Editing an antibody Fv against a bacterial ribonuclease P protein

The starting design was an antibody Fv modelled against the protein component of ribonuclease P from a Rhodocyclaceae bacterium. All structures and changes in binding described here were predicted by computer, and none was measured at the bench.

Target sequence: MAENTRFRPGQRLHQASEFSAVFKNRRVLRSRLFDLHWRSSMPGQELQTSRLGLVIPKRLARRAVMRNLMKRIAREAFRHRLVMLPPMDLVLKLARKPALIPGEPGLVHPADKVFRQQLAEEIDALLLSLPGVAAHAVRADAPLKAD

Starting design: VH: QVQLVQSGAEVKKPGASVKVSCKASGYTFYIFEMSWVRQAPGQGLEWMGVIGEGRPPKYAQKLQGRVTMTTDTSTSTAYMELRSLRSDDTAVYYCARLIEDRLDVWGQGTTVTVSS VL: DIQMTQSPSSLSASVGDRVTITCRASEDIGDQLSWYQQKPGKAPKLLIYAANYLQTGVPSRFSGSGSGTDFTLTISSLQPEDFATYYCQQGYKGYTFGQGTKLEIK

This is the structural model for those sequences.
Amino acid sequence: MAENTRFRPGQRLHQASEFSAVFKNRRVLRSRLFDLHWRSSMPGQELQTSRLGLVIPKRLARRAVMRNLMKRIAREAFRHRLVMLPPMDLVLKLARKPALIPGEPGLVHPADKVFRQQLAEEIDALLLSLPGVAAHAVRADAPLKAD
Amino acid sequence: QVQLVQSGAEVKKPGASVKVSCKASGYTFYIFEMSWVRQAPGQGLEWMGVIGEGRPPKYAQKLQGRVTMTTDTSTSTAYMELRSLRSDDTAVYYCARLIEDRLDVWGQGTTVTVSS
Amino acid sequence: DIQMTQSPSSLSASVGDRVTITCRASEDIGDQLSWYQQKPGKAPKLLIYAANYLQTGVPSRFSGSGSGTDFTLTISSLQPEDFATYYCQQGYKGYTFGQGTKLEIK
Repeated sequence: MAENTRFRPGQRLHQASEFSAVFKNRRVLRSRLFDLHWRSSMPGQELQTSRLGLVIPKRLARRAVMRNLMKRIAREAFRHRLVMLPPMDLVLKLARKPALIPGEPGLVHPADKVFRQQLAEEIDALLLSLPGVAAHAVRADAPLKAD
Repeated sequence: QVQLVQSGAEVKKPGASVKVSCKASGYTFYIFEMSWVRQAPGQGLEWMGVIGEGRPPKYAQKLQGRVTMTTDTSTSTAYMELRSLRSDDTAVYYCARLIEDRLDVWGQGTTVTVSS
Repeated sequence: DIQMTQSPSSLSASVGDRVTITCRASEDIGDQLSWYQQKPGKAPKLLIYAANYLQTGVPSRFSGSGSGTDFTLTISSLQPEDFATYYCQQGYKGYTFGQGTKLEIK
């Protein structure tokens, strides 16, 4: 598998110090299951592009197939939204044990379509809620045909 | 369009309780948290607390022990209950969607009058 | 608790004027400041968040600036519909609002 086309080295947080810098910024969007930590460019420390780090604690998602599903969904959502994001460092952290929405059918299982769709919707909503996304999207996207 | 619609005005006696509802539409209710803010007549805005699906509520310290916030995801409705009412609890009570540190959509407000 | 102090408490201005309202935090809050507009009998409406980001649907005559403890809301050319009360709000530790600034017709 050609990993460079999916998730380039410049799009990942690599070092513990990079993760720590995001957490120390104390900026966080919270959803039902996830905390999306973020920091933006600072004067004198301009980011070239947005980068993503992932924290999926084993104590909250014990099965590797579940953790791998969440990582795959998060990376796909990030890749899809990358051009809309202002340059920032992001850490998506699973903050609670995975669960379905009360009253919805399905299973808390990596193969369950409803569960996967809930994860994808939740992560995408967090990315779209980052500050400046609408303003950056206008600058980053050329005017599109309104249909 | 995102919309928050609150229950109607309430008149209560001191010592009673009031429960205000806030029905959300136009977005996926369970993803984001809901905050409650009140405004006494002629006064500014006072944050009361926040609740989200799957997370314990967090309340303003002043109101600890008197306030309970809940949600019902099946009806996309948030609730705020204030107990042991006093005359200085007379206010307009708002629900508002919390995105990180900002309140981006507000309900129309619910007037609660506490009179002896 | 972080105290938010707005200046002025009220001001009078004419349509077309440039209006500046300030907000001071009692401690450094970074850029975690929002501005709201409230008209009589109505709920507040978010204008600016993260100090200088314009909320979707808010006219571009509104802008925000500042960081740390001192923040400014500017209306570049006042319109009739802008006469309202304006609140700042910090989101760094809890959520504290300023006391409000009433903008009236001169």

Residues are numbered sequentially along each chain, not by an antibody scheme. The heavy chain made most of the contacts. Its CDR-H1 lay against the target helix carrying E121, E122 and A125, while CDR-H2 reached target R30, R32, D35 and R96. In CDR-H3, heavy-chain E100 formed a salt bridge with target R27 and hydrogen bonds to W38 and the backbone of V28. The light chain also met target R27, and rested tyrosines against the loop at P131 and G132.

1. Heavy-chain Y30→W and F32→L went in together, and the modelled interface deteriorated sharply from the starting design. In CDR-H1, Y30 had lain against target R32 and I101, and F32 against target A125. The variant could not be placed reliably, so its contacts were unknown. A bulkier ring at position 30 or the loss of a ring at 32 could have spoiled the fit, but this step could not separate the two.

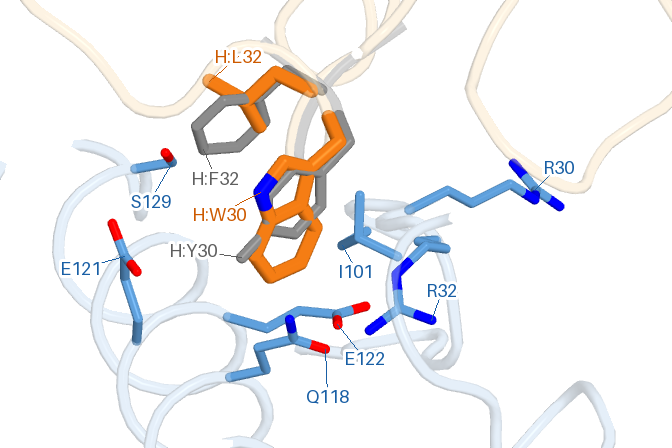
Heavy-chain Y30→W and F32→L, with old side chains in gray, new ones in orange and target residues, including R32, I101 and E121, in blue. Only one of the repeated predictions is pictured each time, with dashes for its possible hydrogen bonds; only those that persist from model to model count as bonds in the text.

2. With light-chain D31→Y and Y49→S, the modelled interface again deteriorated badly. D31 in CDR-L1 had formed a salt bridge with target R27, while framework Y49 had touched target P131 and hydrogen-bonded to the backbone of G132. No dependable pose emerged. One edit removed a negative charge and the other shortened a side chain considerably, so either could have been responsible.

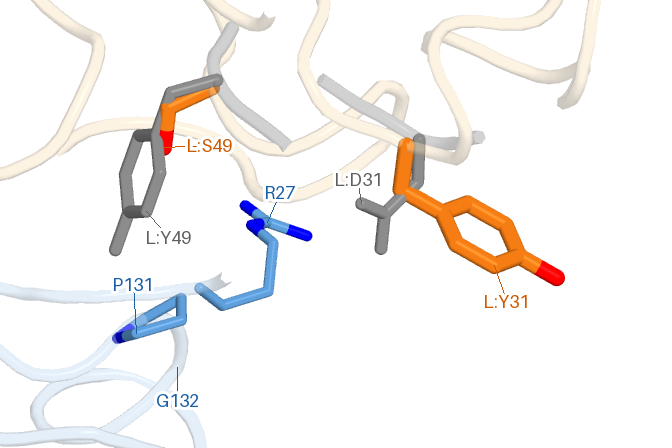
Light-chain D31→Y and Y49→S, laid onto the earlier pose beside target R27, P131 and G132.

3. Heavy-chain E53→H left the modelled interface essentially unchanged. This CDR-H2 glutamate had rested against target R32 and P102, whereas histidine only grazed R32. Heavy-chain I31 also lost its backbone hydrogen bond with target R32, and heavy-chain R55 its packing against target R30. The negative charge at position 53 therefore seemed dispensable, but histidine offered no advantage and the starting design was kept.

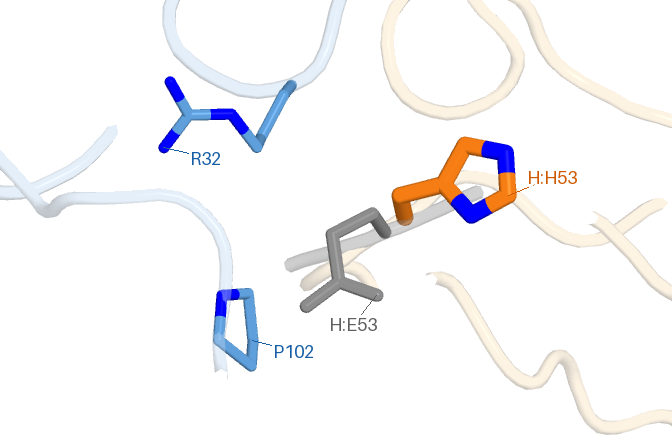
Heavy-chain E53→H with target R32 and P102.

4. The single edit light-chain Q32→E made the modelled interface deteriorate severely. The CDR-L1 glutamine had packed against target R27, and the variant had no trustworthy placement. An acid beside an arginine would ordinarily look attractive, so the contacts did not explain this result. One possibility is that it crowded the negative charges already around R27, from light-chain D31 and heavy-chain E100 and D101.

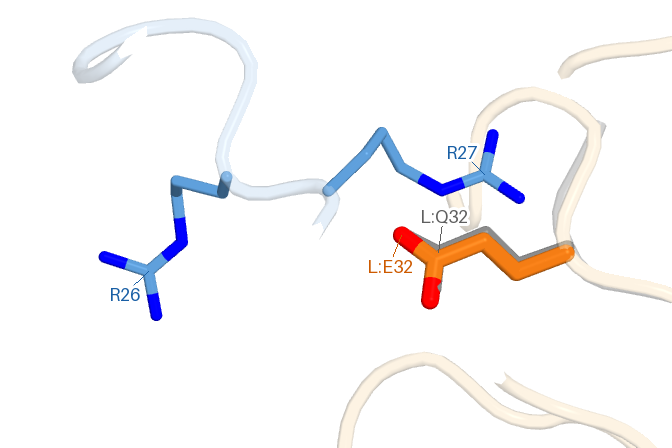
Light-chain Q32→E, superimposed on the earlier pose near target R26 and R27.

5. A large deterioration of the modelled interface followed heavy-chain I31→D and D101→R. I31 had packed against target E121, E122 and A125 and shared a backbone hydrogen bond with R32. D101, in CDR-H3, had paired with target R27. The new pose was uncertain, but in the old one these edits would put an acid beside glutamates and an arginine beside an arginine. Repulsion at either site was a plausible cause.

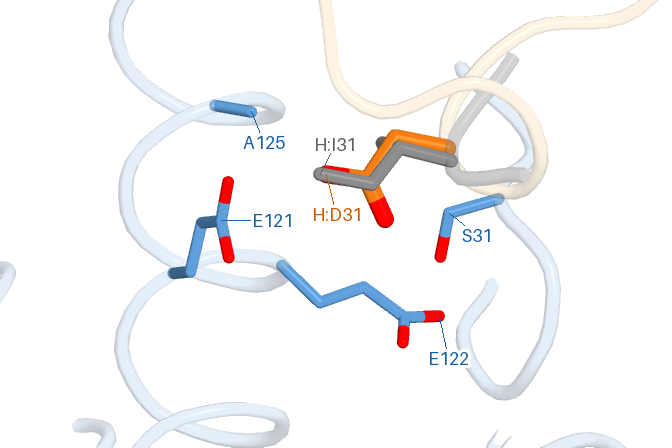
Heavy-chain I31→D, laid onto the earlier pose with target S31, E121, E122 and A125.

6. Heavy-chain R55→S was combined with light-chain D31→N, and the modelled interface deteriorated steeply. Although it lay against the like-charged target R30, R55 in CDR-H2 had made a salt bridge with target D35 and hydrogen bonds to the backbone of S31 and F34. Serine lacks that reach and charge, and asparagine cannot keep the light chain's salt bridge to target R27. With no reliable pose, neither edit could be singled out. The starting design remained the best design so far.

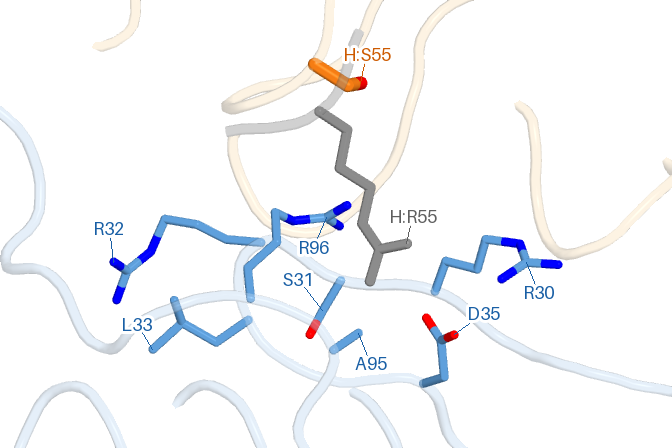
Heavy-chain R55→S among target residues including R30, S31, D35 and R96.

7. Heavy-chain Y30→F and E53→Q went in together, and the modelled interface improved greatly. F30 kept the tyrosine's contacts with target R32 and I101 and added Q118. Q53 stayed against target R32 and exchanged P102 for I101. Nearby, heavy-chain R55 shifted its packing from target R30 to R96, another positive residue. Shedding a hydroxyl and a charge may have suited the nonpolar surface around I101, though the share of each edit was unknown. Both were carried forward in the new best design so far.

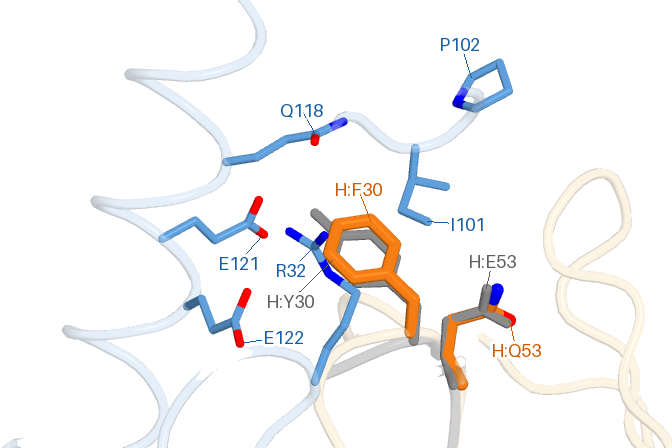
Heavy-chain Y30→F and E53→Q with target residues including R32, I101, P102 and Q118.

8. On that new background, heavy-chain R55→F caused the modelled interface to deteriorate drastically. The arginine had sat near target R30 and R96, packing against the latter, and the phenylalanine variant found no convincing pose. Any relief from like-charge repulsion was evidently not enough. A likely reason is that phenylalanine cannot offer the hydrogen bonds and salt bridge that arginine had shown in the starting design.

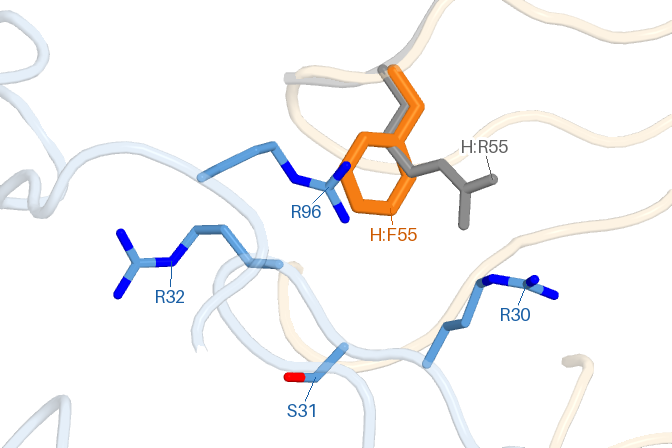
Heavy-chain R55→F, overlaid on the earlier pose with target R30, S31, R32 and R96.

9. The modelled interface also deteriorated heavily with heavy-chain R55→Q and light-chain Q32→E. The original residues had packed against target R96 and R27, respectively, and their replacements could not be located with confidence. Because the light-chain edit had been very damaging alone in step 4, this result said little about glutamine at heavy-chain position 55.

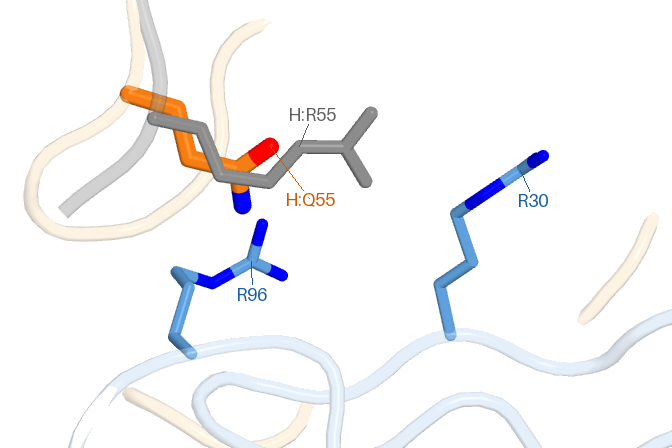
Heavy-chain R55→Q, laid onto the earlier pose near target R30 and R96.

10. After heavy-chain R102→L, the modelled interface deteriorated far below that of the best design so far. This CDR-H3 arginine had hydrogen-bonded to the backbone of target S129, which a leucine side chain cannot do. The variant's placement was unresolved. The lost bond may have been an important anchor, although an effect on the shape of the loop was also possible.

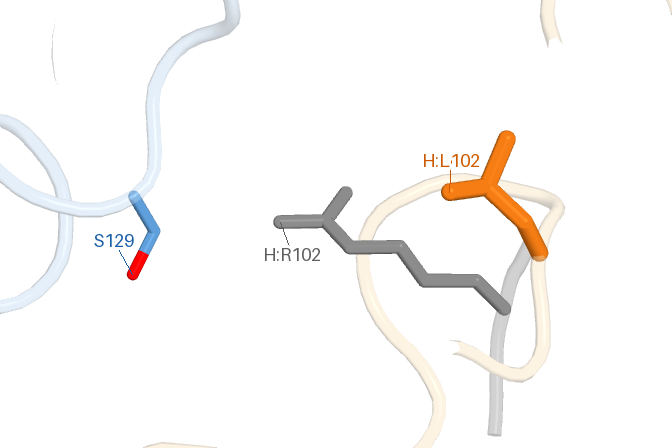
Heavy-chain R102→L beside target S129.

11. Heavy-chain F32→L was then tried alone, and the modelled interface deteriorated greatly. Phenylalanine had rested on target A125, whereas leucine only brushed R30 and S129. The losses spread along CDR-H1: heavy-chain T28 no longer packed against or hydrogen-bonded to target E121, and heavy-chain I31 lost its backbone bond with target R32. This suggested that the ring helped seat the whole loop against the helix.

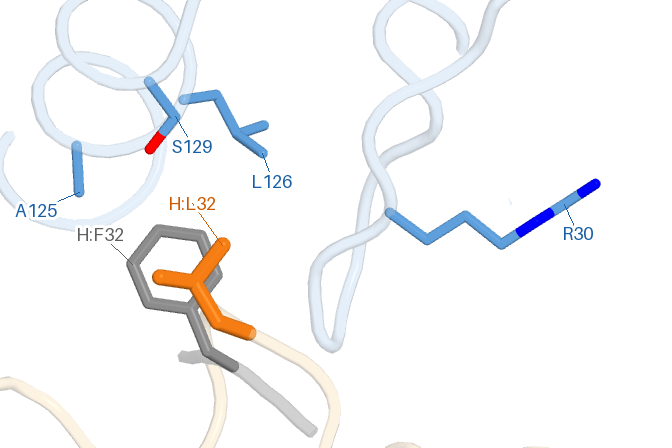
Heavy-chain F32→L with target R30, A125, L126 and S129.

12. At the same position, heavy-chain F32→I brought another severe deterioration of the modelled interface. No credible pose remained to show what replaced the contact with target A125. Since leucine and isoleucine are both hydrophobic, the site appeared to depend on the size or flat shape of phenylalanine as well as its nonpolar character.

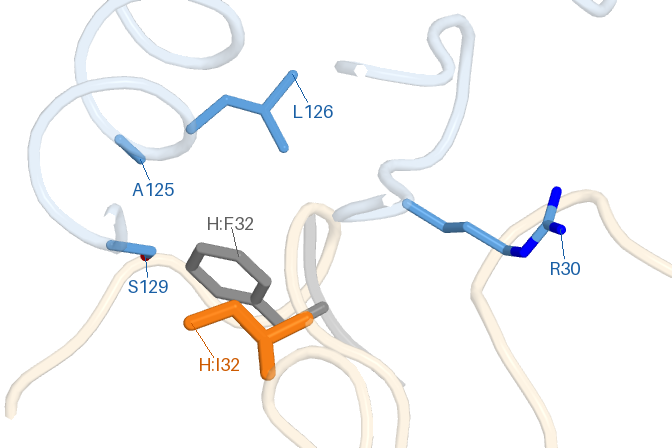
Heavy-chain F32→I near target R30, A125, L126 and S129.

13. With light-chain Q32→F, the modelled interface improved over the design from step 7. Glutamine had packed against target R27 alone, while phenylalanine reached both R26 and R27. Elsewhere, heavy-chain R55 gained packing against target R30 and heavy-chain E100 against target R27, while light-chain Y53 lost its contact with target G132. Aromatic rings can lie favorably against arginine's long chain and flat charged group, which may explain the gain. The edit joined the best design so far.

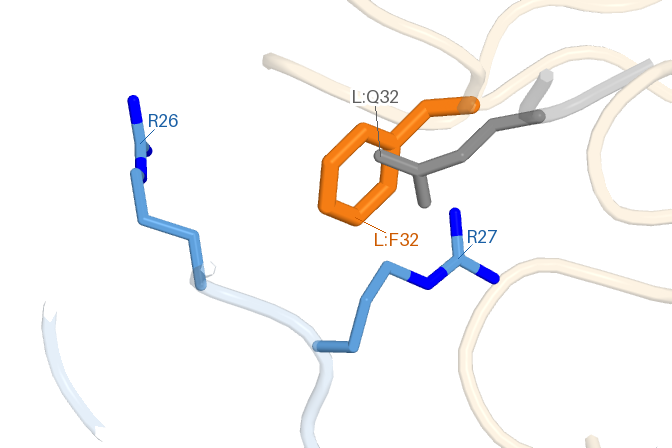
Light-chain Q32→F beside target R26 and R27.

14. Heavy-chain G54→Y was paired with light-chain F32→T, and the modelled interface deteriorated sharply. The backbone of G54 in CDR-H2 had hydrogen-bonded to target R96, and the light-chain ring had covered target R26 and R27. The variant could not be positioned reliably. Tyrosine may have crowded or reshaped the loop, and threonine removed the ring that had just helped, but their effects could not be separated. Neither edit was kept.

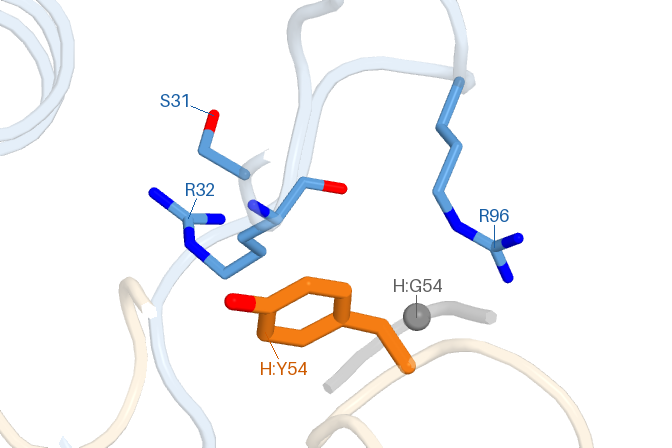
Heavy-chain G54→Y with target S31, R32 and R96.

The best design overall came from step 13 and carried heavy-chain Y30→F and E53→Q with light-chain Q32→F. Its modelled interface was greatly improved over the start and was predicted with confidence.

Final design: VH: QVQLVQSGAEVKKPGASVKVSCKASGYTFFIFEMSWVRQAPGQGLEWMGVIGQGRPPKYAQKLQGRVTMTTDTSTSTAYMELRSLRSDDTAVYYCARLIEDRLDVWGQGTTVTVSS VL: DIQMTQSPSSLSASVGDRVTITCRASEDIGDFLSWYQQKPGKAPKLLIYAANYLQTGVPSRFSGSGSGTDFTLTISSLQPEDFATYYCQQGYKGYTFGQGTKLEIK

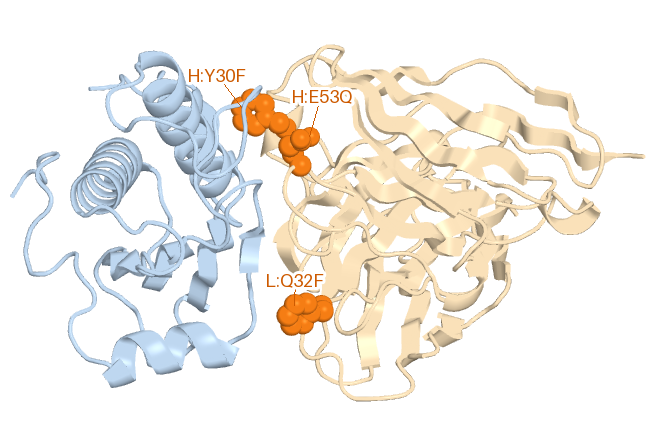
The whole final complex, with the target in pale blue, the binder in pale orange and the side chains that differ from the start as orange spheres.

For this target, the predictions favored aromatic packing combined with well-placed polar contacts. Heavy-chain position 32 needed its phenylalanine against target A125, with heavy-chain I31 and T28 alongside on the helix. Heavy-chain F30 and Q53 were favored as a pair around target R32 and I101, and phenylalanine at light-chain 32 suited target R26 and R27. Arginine was preferred at heavy-chain 55, where the final model had it bonded to target D35 and the nearby backbone, and at heavy-chain 102, where it reached the backbone of target S129. The best design also retained heavy-chain G54 and the acids around target R27 (heavy-chain E100 and D101, light-chain D31), though none was tested alone.

The clearest things to avoid were leucine or isoleucine at heavy-chain 32, hydrophobic replacements for those two arginines, and glutamate at light-chain 32. Although this face of the target is rich in arginine, the predicted gains came from neutral side chains that packed against it.